Recognition of a Streptomyces alpha-amylase inhibitor by a nanobody

The target is an alpha-amylase inhibitor from Streptomyces. Its site combines beta strands with neighboring loops and exposes both aromatic and charged side chains. All structures and binding outcomes described here come from calculation, not experiment.

Target sequence: MRRFMRSTIVVSVAALAVAASGSAQAESQDDAGSRLAAPDCVTFSADWRYTFVTNDCSDTLTVKVVYRDGTDVPCRLAPPKALITFPGYGTSGNEVLGVDVC

Starting nanobody: EVQLVESGGGTVQPGGSLRLSCEVSGTSIIILAMGWDRQAPGKQRELVATIFDDGELDYADSVKGRFAISRDKDKNTVYLEMNNLKPEDTAVYYCDVPWPYVGGRPIHLSWGQGTQVTVSS

In silico complex, binder last:
């Protein structure tokens, strides 16, 4: 099994590459949760009525807000410098957890 | 000076209809969304409906299928068509608008006097 012997050594390089990507990057290793946090140049501010999302990145992104109660919202296009709005967290104990890329 | 003026309230019988209006005046600031809230005596203020700048709509479950929000962007005016009104819809209705920010973050405006809707049984 020539390929098996090489595979065991080479496969560890792939895992190393994930670690070498400098953990500061958004990790997309887990497809079970499918949560891809937006880059740090995307920021948000929320109250009970509105969630405001700003894209200060240089690229156009497609983003959505993540809520504690699992409320699903459409992904929205966010060009550079865009300020866009999403629903707030309401008055029933919900919370905005963050912004994901879609 | 920015002002929100709600109008169109009144007293109707159950099953009746009303159309609310809210005009935002005194600025050319870009308005990212417009909406309606309501507050009945002794209750917390609650979301009724929102129209976002991309045309997406959001409604409270209690009004879906009966109320319709719409917007005239040229006039910075939002409307709420209320159909099949029920006694539990009795409240003061307020226009709600996000504002760009104070102190570096966006806030929302809901400073109108409101317009009373009364559904008498």
């Amino acid at each position: 099994m020539r390929r098996f012997m090489r595979s065991t050594i080479v496969v560890s390089v792939a895992a190393l590459a994930v670690a070498a990507s400098g953990s500061a990057q958004a990790e997309s290793q887990d497809d079970a949760g499918s949560r891809l946090a937006a880059p740090d140049c995307v920021t948000f501010s929320a109250d009970w009525r509105y969630t405001f999302v700003t894209n200060d990145c240089s690229d156009t992104l497609t983003v959505k807000v993540v809520y504690r109660d699992g409320t699903d919202v459409p992904c929205r296009l966010a060009p550079p410098k865009a300020l866009i709005t999403f629903p707030g967290y309401g008055t029933s104990g919900n919370e905005v957890l963050g912004v994901d890329v879609c | 000076e920015v002002q929100l003026v709600e109008s169109g309230g009144g007293t109707v019988q159950p099953g009746g209809s009303l159309r609310l209006s809210c005009e935002v005046s005194g600025t050319s600031i870009i308005i990212l969304a417009m909406g309606w809230d309501r507050q009945a005596p002794g209750k917390q203020r609650e979301l009724v409906a929102t129209i976002f700048d991309d045309g997406e709509l959001d409604y409270a479950d209690s009004v879906k299928g009966r109320f319709a929000i719409s917007r005239d962007k040229d006039k910075n005016t939002v409307y709420l068509e209320m159909n099949n009104l029920k006694p539990e819809d009795t409240a003061v209705y307020y226009c709600d608008v996000p504002w760009p920010y104070v102190g570096g973050r966006p806030i929302h405006l809901s400073w109108g006097q409101g317009t009373q809707v009364t559904v008498s049984s």

Both chains are numbered sequentially, without an antibody numbering scheme. The site includes target Y50, F52, R76, L83 and T85 to P87 on strands, and D47, W48, R49, P74 and T91 in loops. At the start, the binder's framework meets W48 and R49, its CDR2 loop reaches P74, R76 and P87, and CDR1 and CDR3 share the patch around Y50 and L83. Each step edits the template, the best design so far.

1. The CDR3 edits P106V, H108S and L109I are predicted to boost binding. Binder V106 keeps proline's contact with target F52 but leaves L83, and S108 gives up histidine's contacts with W48, R49 and Y50. In a shifted pose, I109 lies against target D47, R49 and Y50, where leucine had no lasting contact, and framework Q44 reaches T91. This new packing may outweigh what is lost. All three edits enter the template.

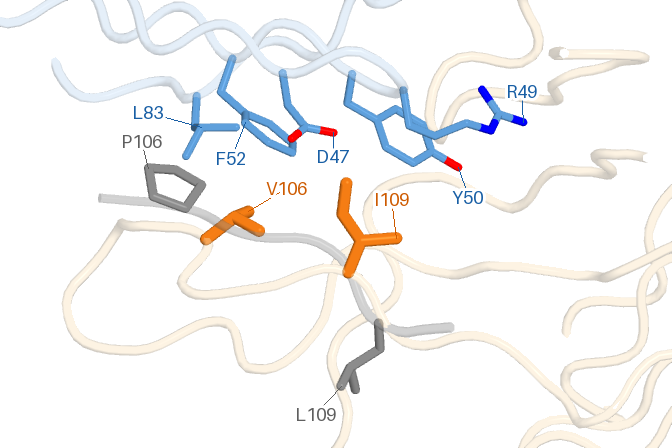
L109I and P106V near target D47, R49, Y50, F52 and L83, with old side chains gray, new ones orange and target residues blue. The close-ups each come from a single predicted structure, whose polar contacts are dashed; some don't hold up in repeat predictions, and the text doesn't count them.

2. T50W in CDR2 with P98F in CDR3 gives a large predicted loss. Binder T50 had hydrogen-bonded to target R49 and touched Y50, while P98 rested on Y50 and F52. The variant has no reliable pose, perhaps because two bulky rings cannot fit where compact residues sat.

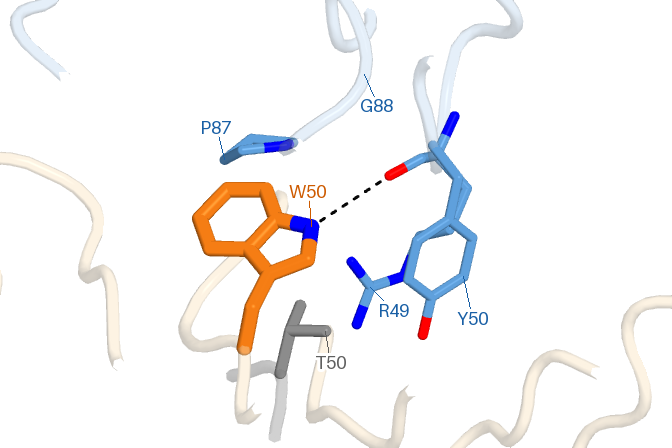
T50W near target R49, Y50, P87 and G88.

3. With L57F in CDR2 and G104V in CDR3, predicted binding is weaker. Binder position 57 makes no lasting contact with either side chain, and valine loses glycine's faint touch on target L83. The pose moves and binder Q44 leaves target T91, but the edited residues' contacts explain little.

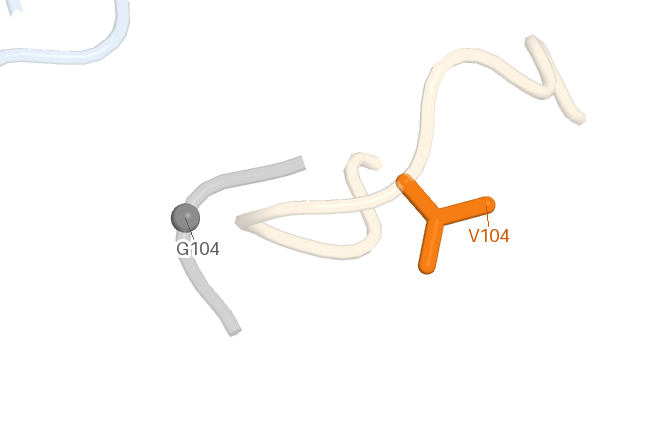
G104V, with the old binder overlaid on the new pose and no target residue close enough to draw.

4. The CDR3 reversions V106P and I109L are disfavored by the calculation. Binder P106 touches target S45 and F52, but L109 loses isoleucine's hold on D47, R49 and Y50. As the pose shifts, the framework also lets go of target T91. The reverted pair therefore appears to contribute to the template, plausibly through I109.

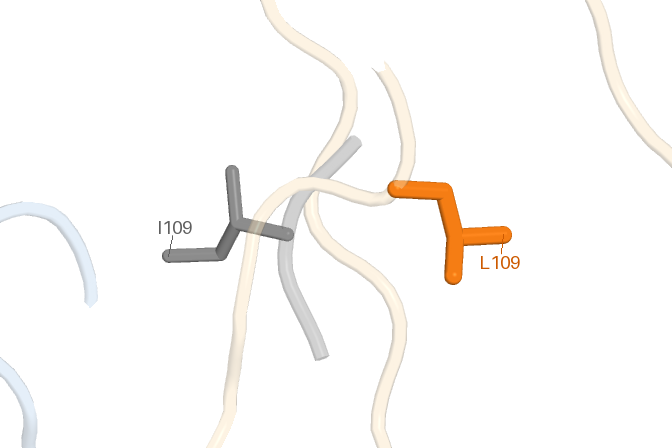
I109L, with the old binder overlaid on the new pose and no target residue close enough to draw.

5. T50I and L57P, both in CDR2, are predicted to diminish binding sharply. Binder I50 packs against target Y50 and P87 but lacks the hydroxyl that bonded to R49. The pose changes, and binder L47 and the A49 backbone also lose R49. Position 57 stays off the target, though proline could distort the backbone there.

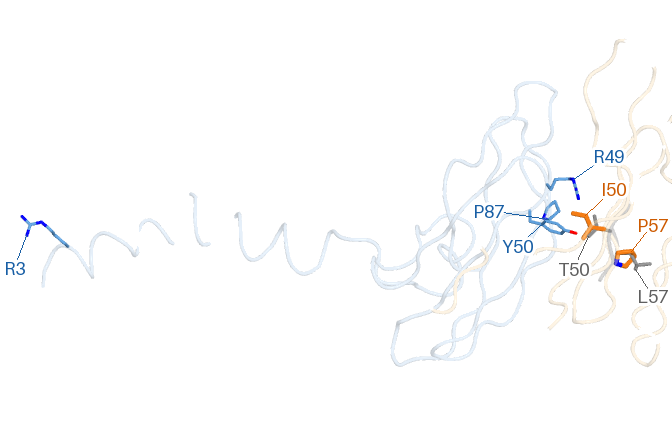
T50I and L57P with target R3, R49, Y50 and P87.

6. For I29V in CDR1 with P100M in CDR3, predicted binding is stronger. Binder position 29 remains off the interface, and M100, unlike proline, just grazes target L83. In the new pose, binder I107 settles onto target F52 and L83, while V106 leaves F52 and I109 leaves R49. The benefit may be indirect, with proline's removal letting CDR3 rearrange. Both edits join the template.

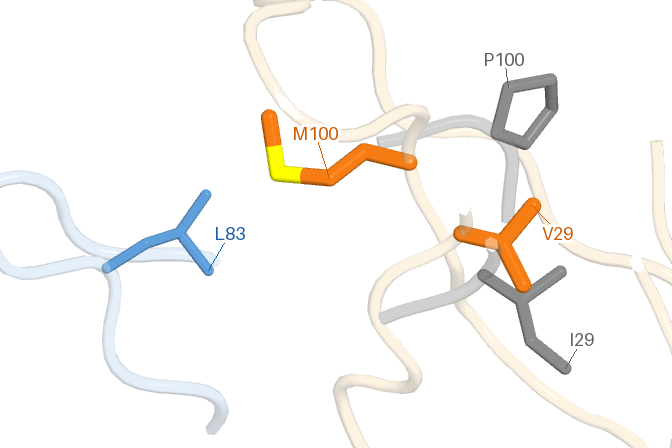
P100M and I29V with target L83, the old binder overlaid on the new pose.

7. L32I in CDR1 and D96N in CDR3 bring a predicted loss. Binder I32 covers target F52 and L83 as leucine did. N96 retains the hydrogen bond to target Y50 but, being neutral, forfeits the salt bridge to R49, along with packing on both residues. The missing charge is the likelier cause.

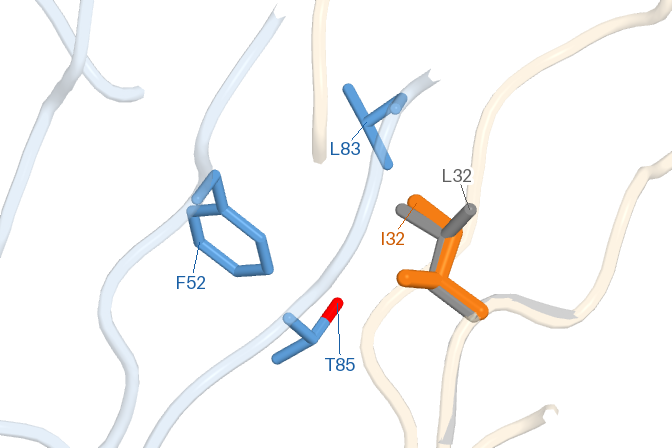
L32I near target F52, L83 and T85, the old binder overlaid on the new pose.

8. G35F in CDR1 with P98G in CDR3 is strongly disfavored by the calculation. Binder G35 had only brushed target R49 and Y50, and P98 had packed against Y50 and F52. No dependable pose emerges. A ring at 35 may crowd the interface, while glycine at 98 removes a packing surface and may loosen the loop.

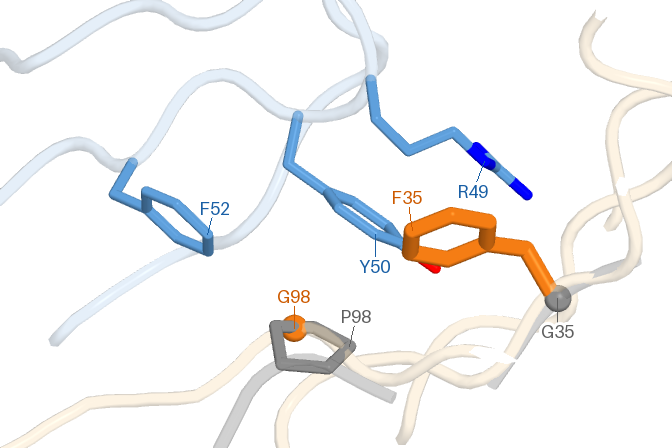
P98G and G35F with target R49, Y50 and F52, the variant overlaid on the earlier pose.

9. The CDR2 edits T50S and E56D leave predicted binding about level. Binder S50 preserves the hydrogen bond to target R49 without threonine's packing on Y50, and the shorter D56 only skims P74, where glutamate packed. Alongside steps 2 and 5, this suggests that a small hydroxyl side chain suits position 50. The template is unchanged.

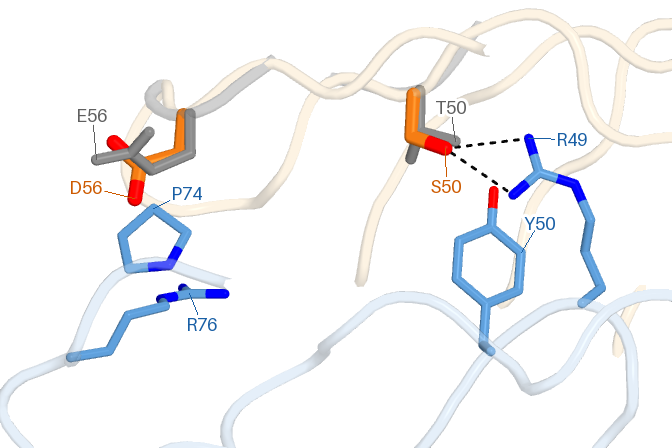
T50S and E56D near target R49, Y50, P74 and R76.

10. With G35D in CDR1 and F52L and E56D in CDR2, predicted binding is much weaker. No pose can be assigned with confidence. Since E56D is tolerated in step 9, suspicion falls on the others. Leucine removes the binder ring that spanned target Y50, T85, F86 and P87, and aspartate adds bulk and charge where glycine lay beside R49 and Y50.

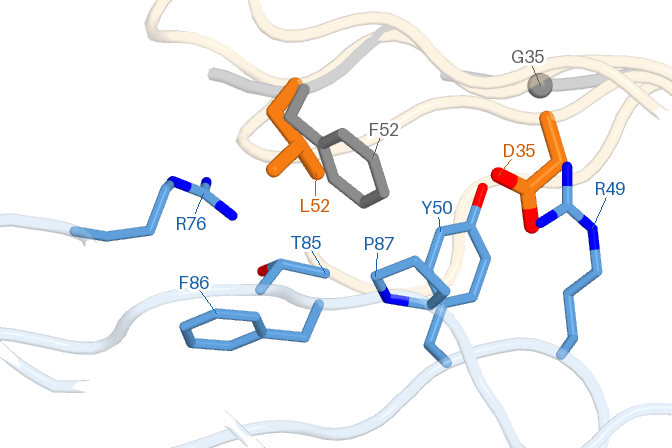
F52L and G35D with target R49, Y50, R76, T85, F86 and P87, the variant overlaid on the earlier pose.

11. L32M in CDR1, with D96M and I107L in CDR3, produces a large predicted loss. Binder M96 packs on target W48 and R49 and makes a backbone hydrogen bond to Y50, but cannot form the salt bridge. Positions 32 and 107 had each touched both target F52 and L83; now M32 keeps only L83, and L107 only F52. Lost charge and thinner packing may both count.

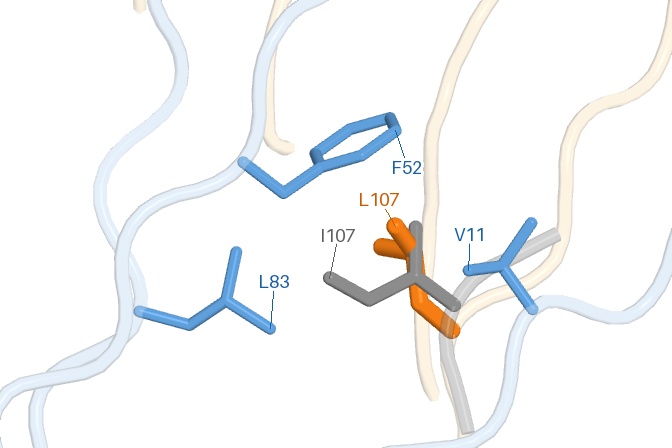
I107L with target V11, F52 and L83, the old binder overlaid on the new pose.

12. The CDR3 edits P98A and S108R yield a predicted gain. Binder A98 packs against target Y50 and F52 as proline did, and R108, like serine, makes no persistent contact. The pose adjusts, bringing binder E56 against target R76, while binder D37 loses packing on R49. Alanine may let the loop seat better, but the contacts do not single out either edit. Both pass into the template.

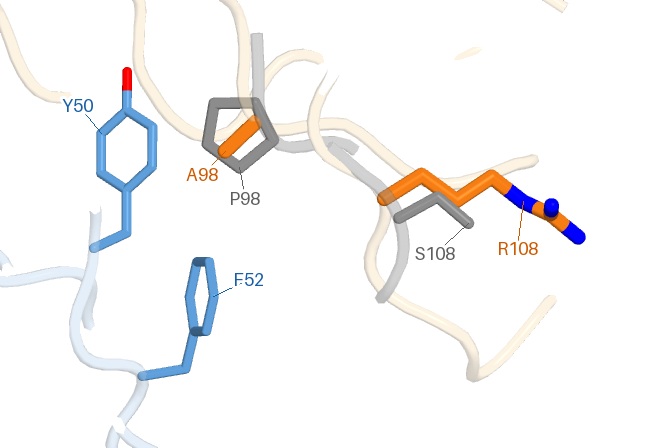
P98A and S108R with target Y50 and F52.

13. L32Y in CDR1 and A98Q in CDR3 are predicted to diminish binding. Binder Y32 touches target L83, as leucine did. Q98 keeps Y50 but trades target F52 for packing and a hydrogen bond at T85. The new polar contact may be a poor exchange for nonpolar contact with the ring.

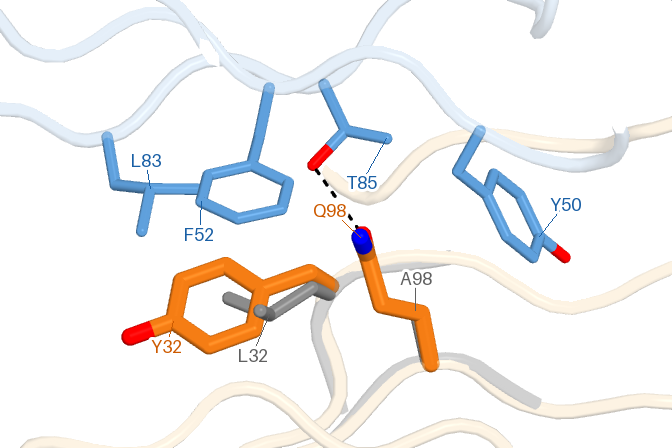
A98Q and L32Y near target Y50, F52, L83 and T85, the old binder overlaid on the new pose.

14. Predicted binding is far weaker with A33M in CDR1 and I107V in CDR3. Binder M33 extends alanine's contact with target Y50 to T85, and V107 retains F52 and L83. However, binder L32 loses target L83, and E56 loses P74 and R76. The long methionine may push neighboring residues off the surface.

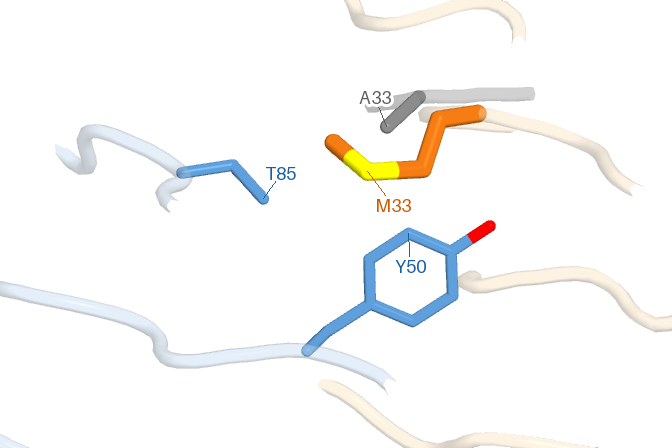
A33M near target Y50 and T85.

15. L32V, D54P and I109D, one in each CDR, give a steep predicted loss. Binder V32 keeps target L83 and adds F52, but P54 gives up the salt bridge to R76. D109 abandons isoleucine's packing on Y50 and F52 and sits near the like charge of target D47. Both electrostatic changes are plausible penalties.

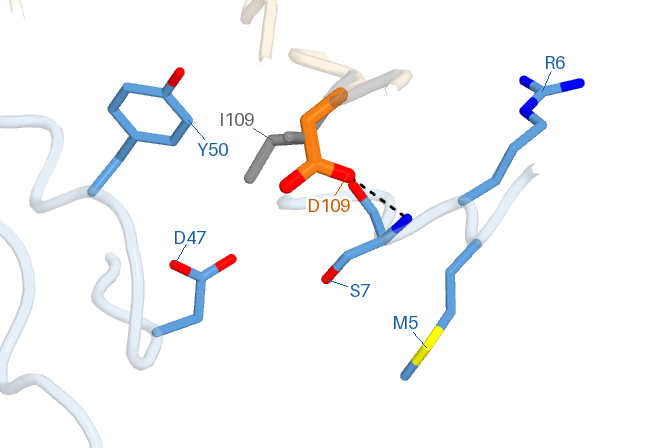
I109D with target M5, R6, S7, D47 and Y50, the old binder overlaid on the new pose.

16. The calculation disfavors A98M with I107T, both in CDR3. Binder M98 contacts the same two rings as alanine, target Y50 and F52, while the smaller, polar T107 keeps F52 but loses L83. Binder D53 gains a salt bridge to target R76, yet E56 loses P74 and R76. Bulk at 98 or reduced nonpolar cover at 107 could be responsible.

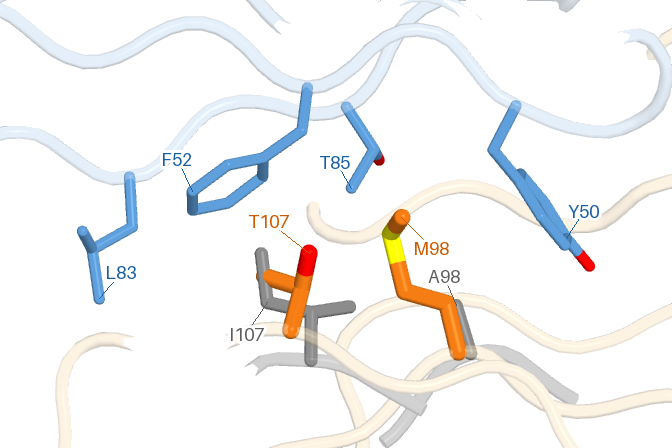
A98M and I107T near target Y50, F52, L83 and T85.

17. G35A in CDR1 with F52Y in CDR2 makes predicted binding weaker. Binder A35, like glycine, only brushes target R49 and Y50, and Y52 keeps Y50, T85 and F86 but loses P87. The backbone hydrogen bond from binder A49 to target R49 also disappears. Even an added methyl or hydroxyl may disturb the fit here.

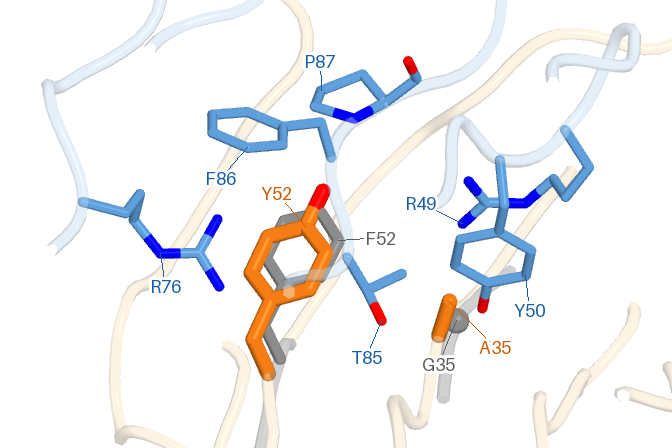
F52Y and G35A near target R49, Y50, R76, T85, F86 and P87.

The best design is the template from step 12, which carries I29V, P98A, P100M, P106V, H108R and L109I relative to the start. Its predicted binding is far stronger than the starting nanobody's, and its interface is modelled with confidence.

Final nanobody: EVQLVESGGGTVQPGGSLRLSCEVSGTSVIILAMGWDRQAPGKQRELVATIFDDGELDYADSVKGRFAISRDKDKNTVYLEMNNLKPEDTAVYYCDVAWMYVGGRVIRISWGQGTQVTVSS

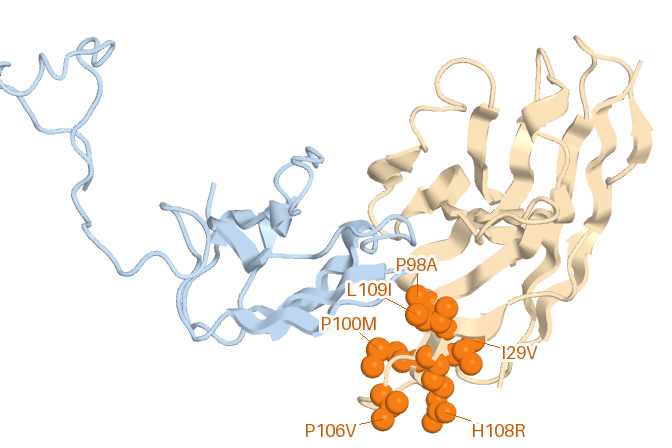
The final complex, with the target pale blue, the binder pale orange and side chains that differ from the start as orange spheres.

Because edits come in groups, preferences at single positions remain inferences. The predictions favor a binder that surrounds target R49 with polar partners: acidic D37 and D96, the A49 backbone, and threonine or serine at 50. Framework R45, L47 and W111 pack against the adjacent target W48. Across target Y50, F52 and L83, the predictions favor nonpolar cover, with small alanines at binder 33 and 98, leucine at 32, and isoleucines at 107 and 109. Binder F52 supplies a ring against target T85 to P87, while acidic D54 and E56 face R76.

They argue against adding a side chain at binder 35, placing long or bulky residues at 33, 50 or 98, replacing F52, removing the charge at 96, or putting an acid at 109 near target D47.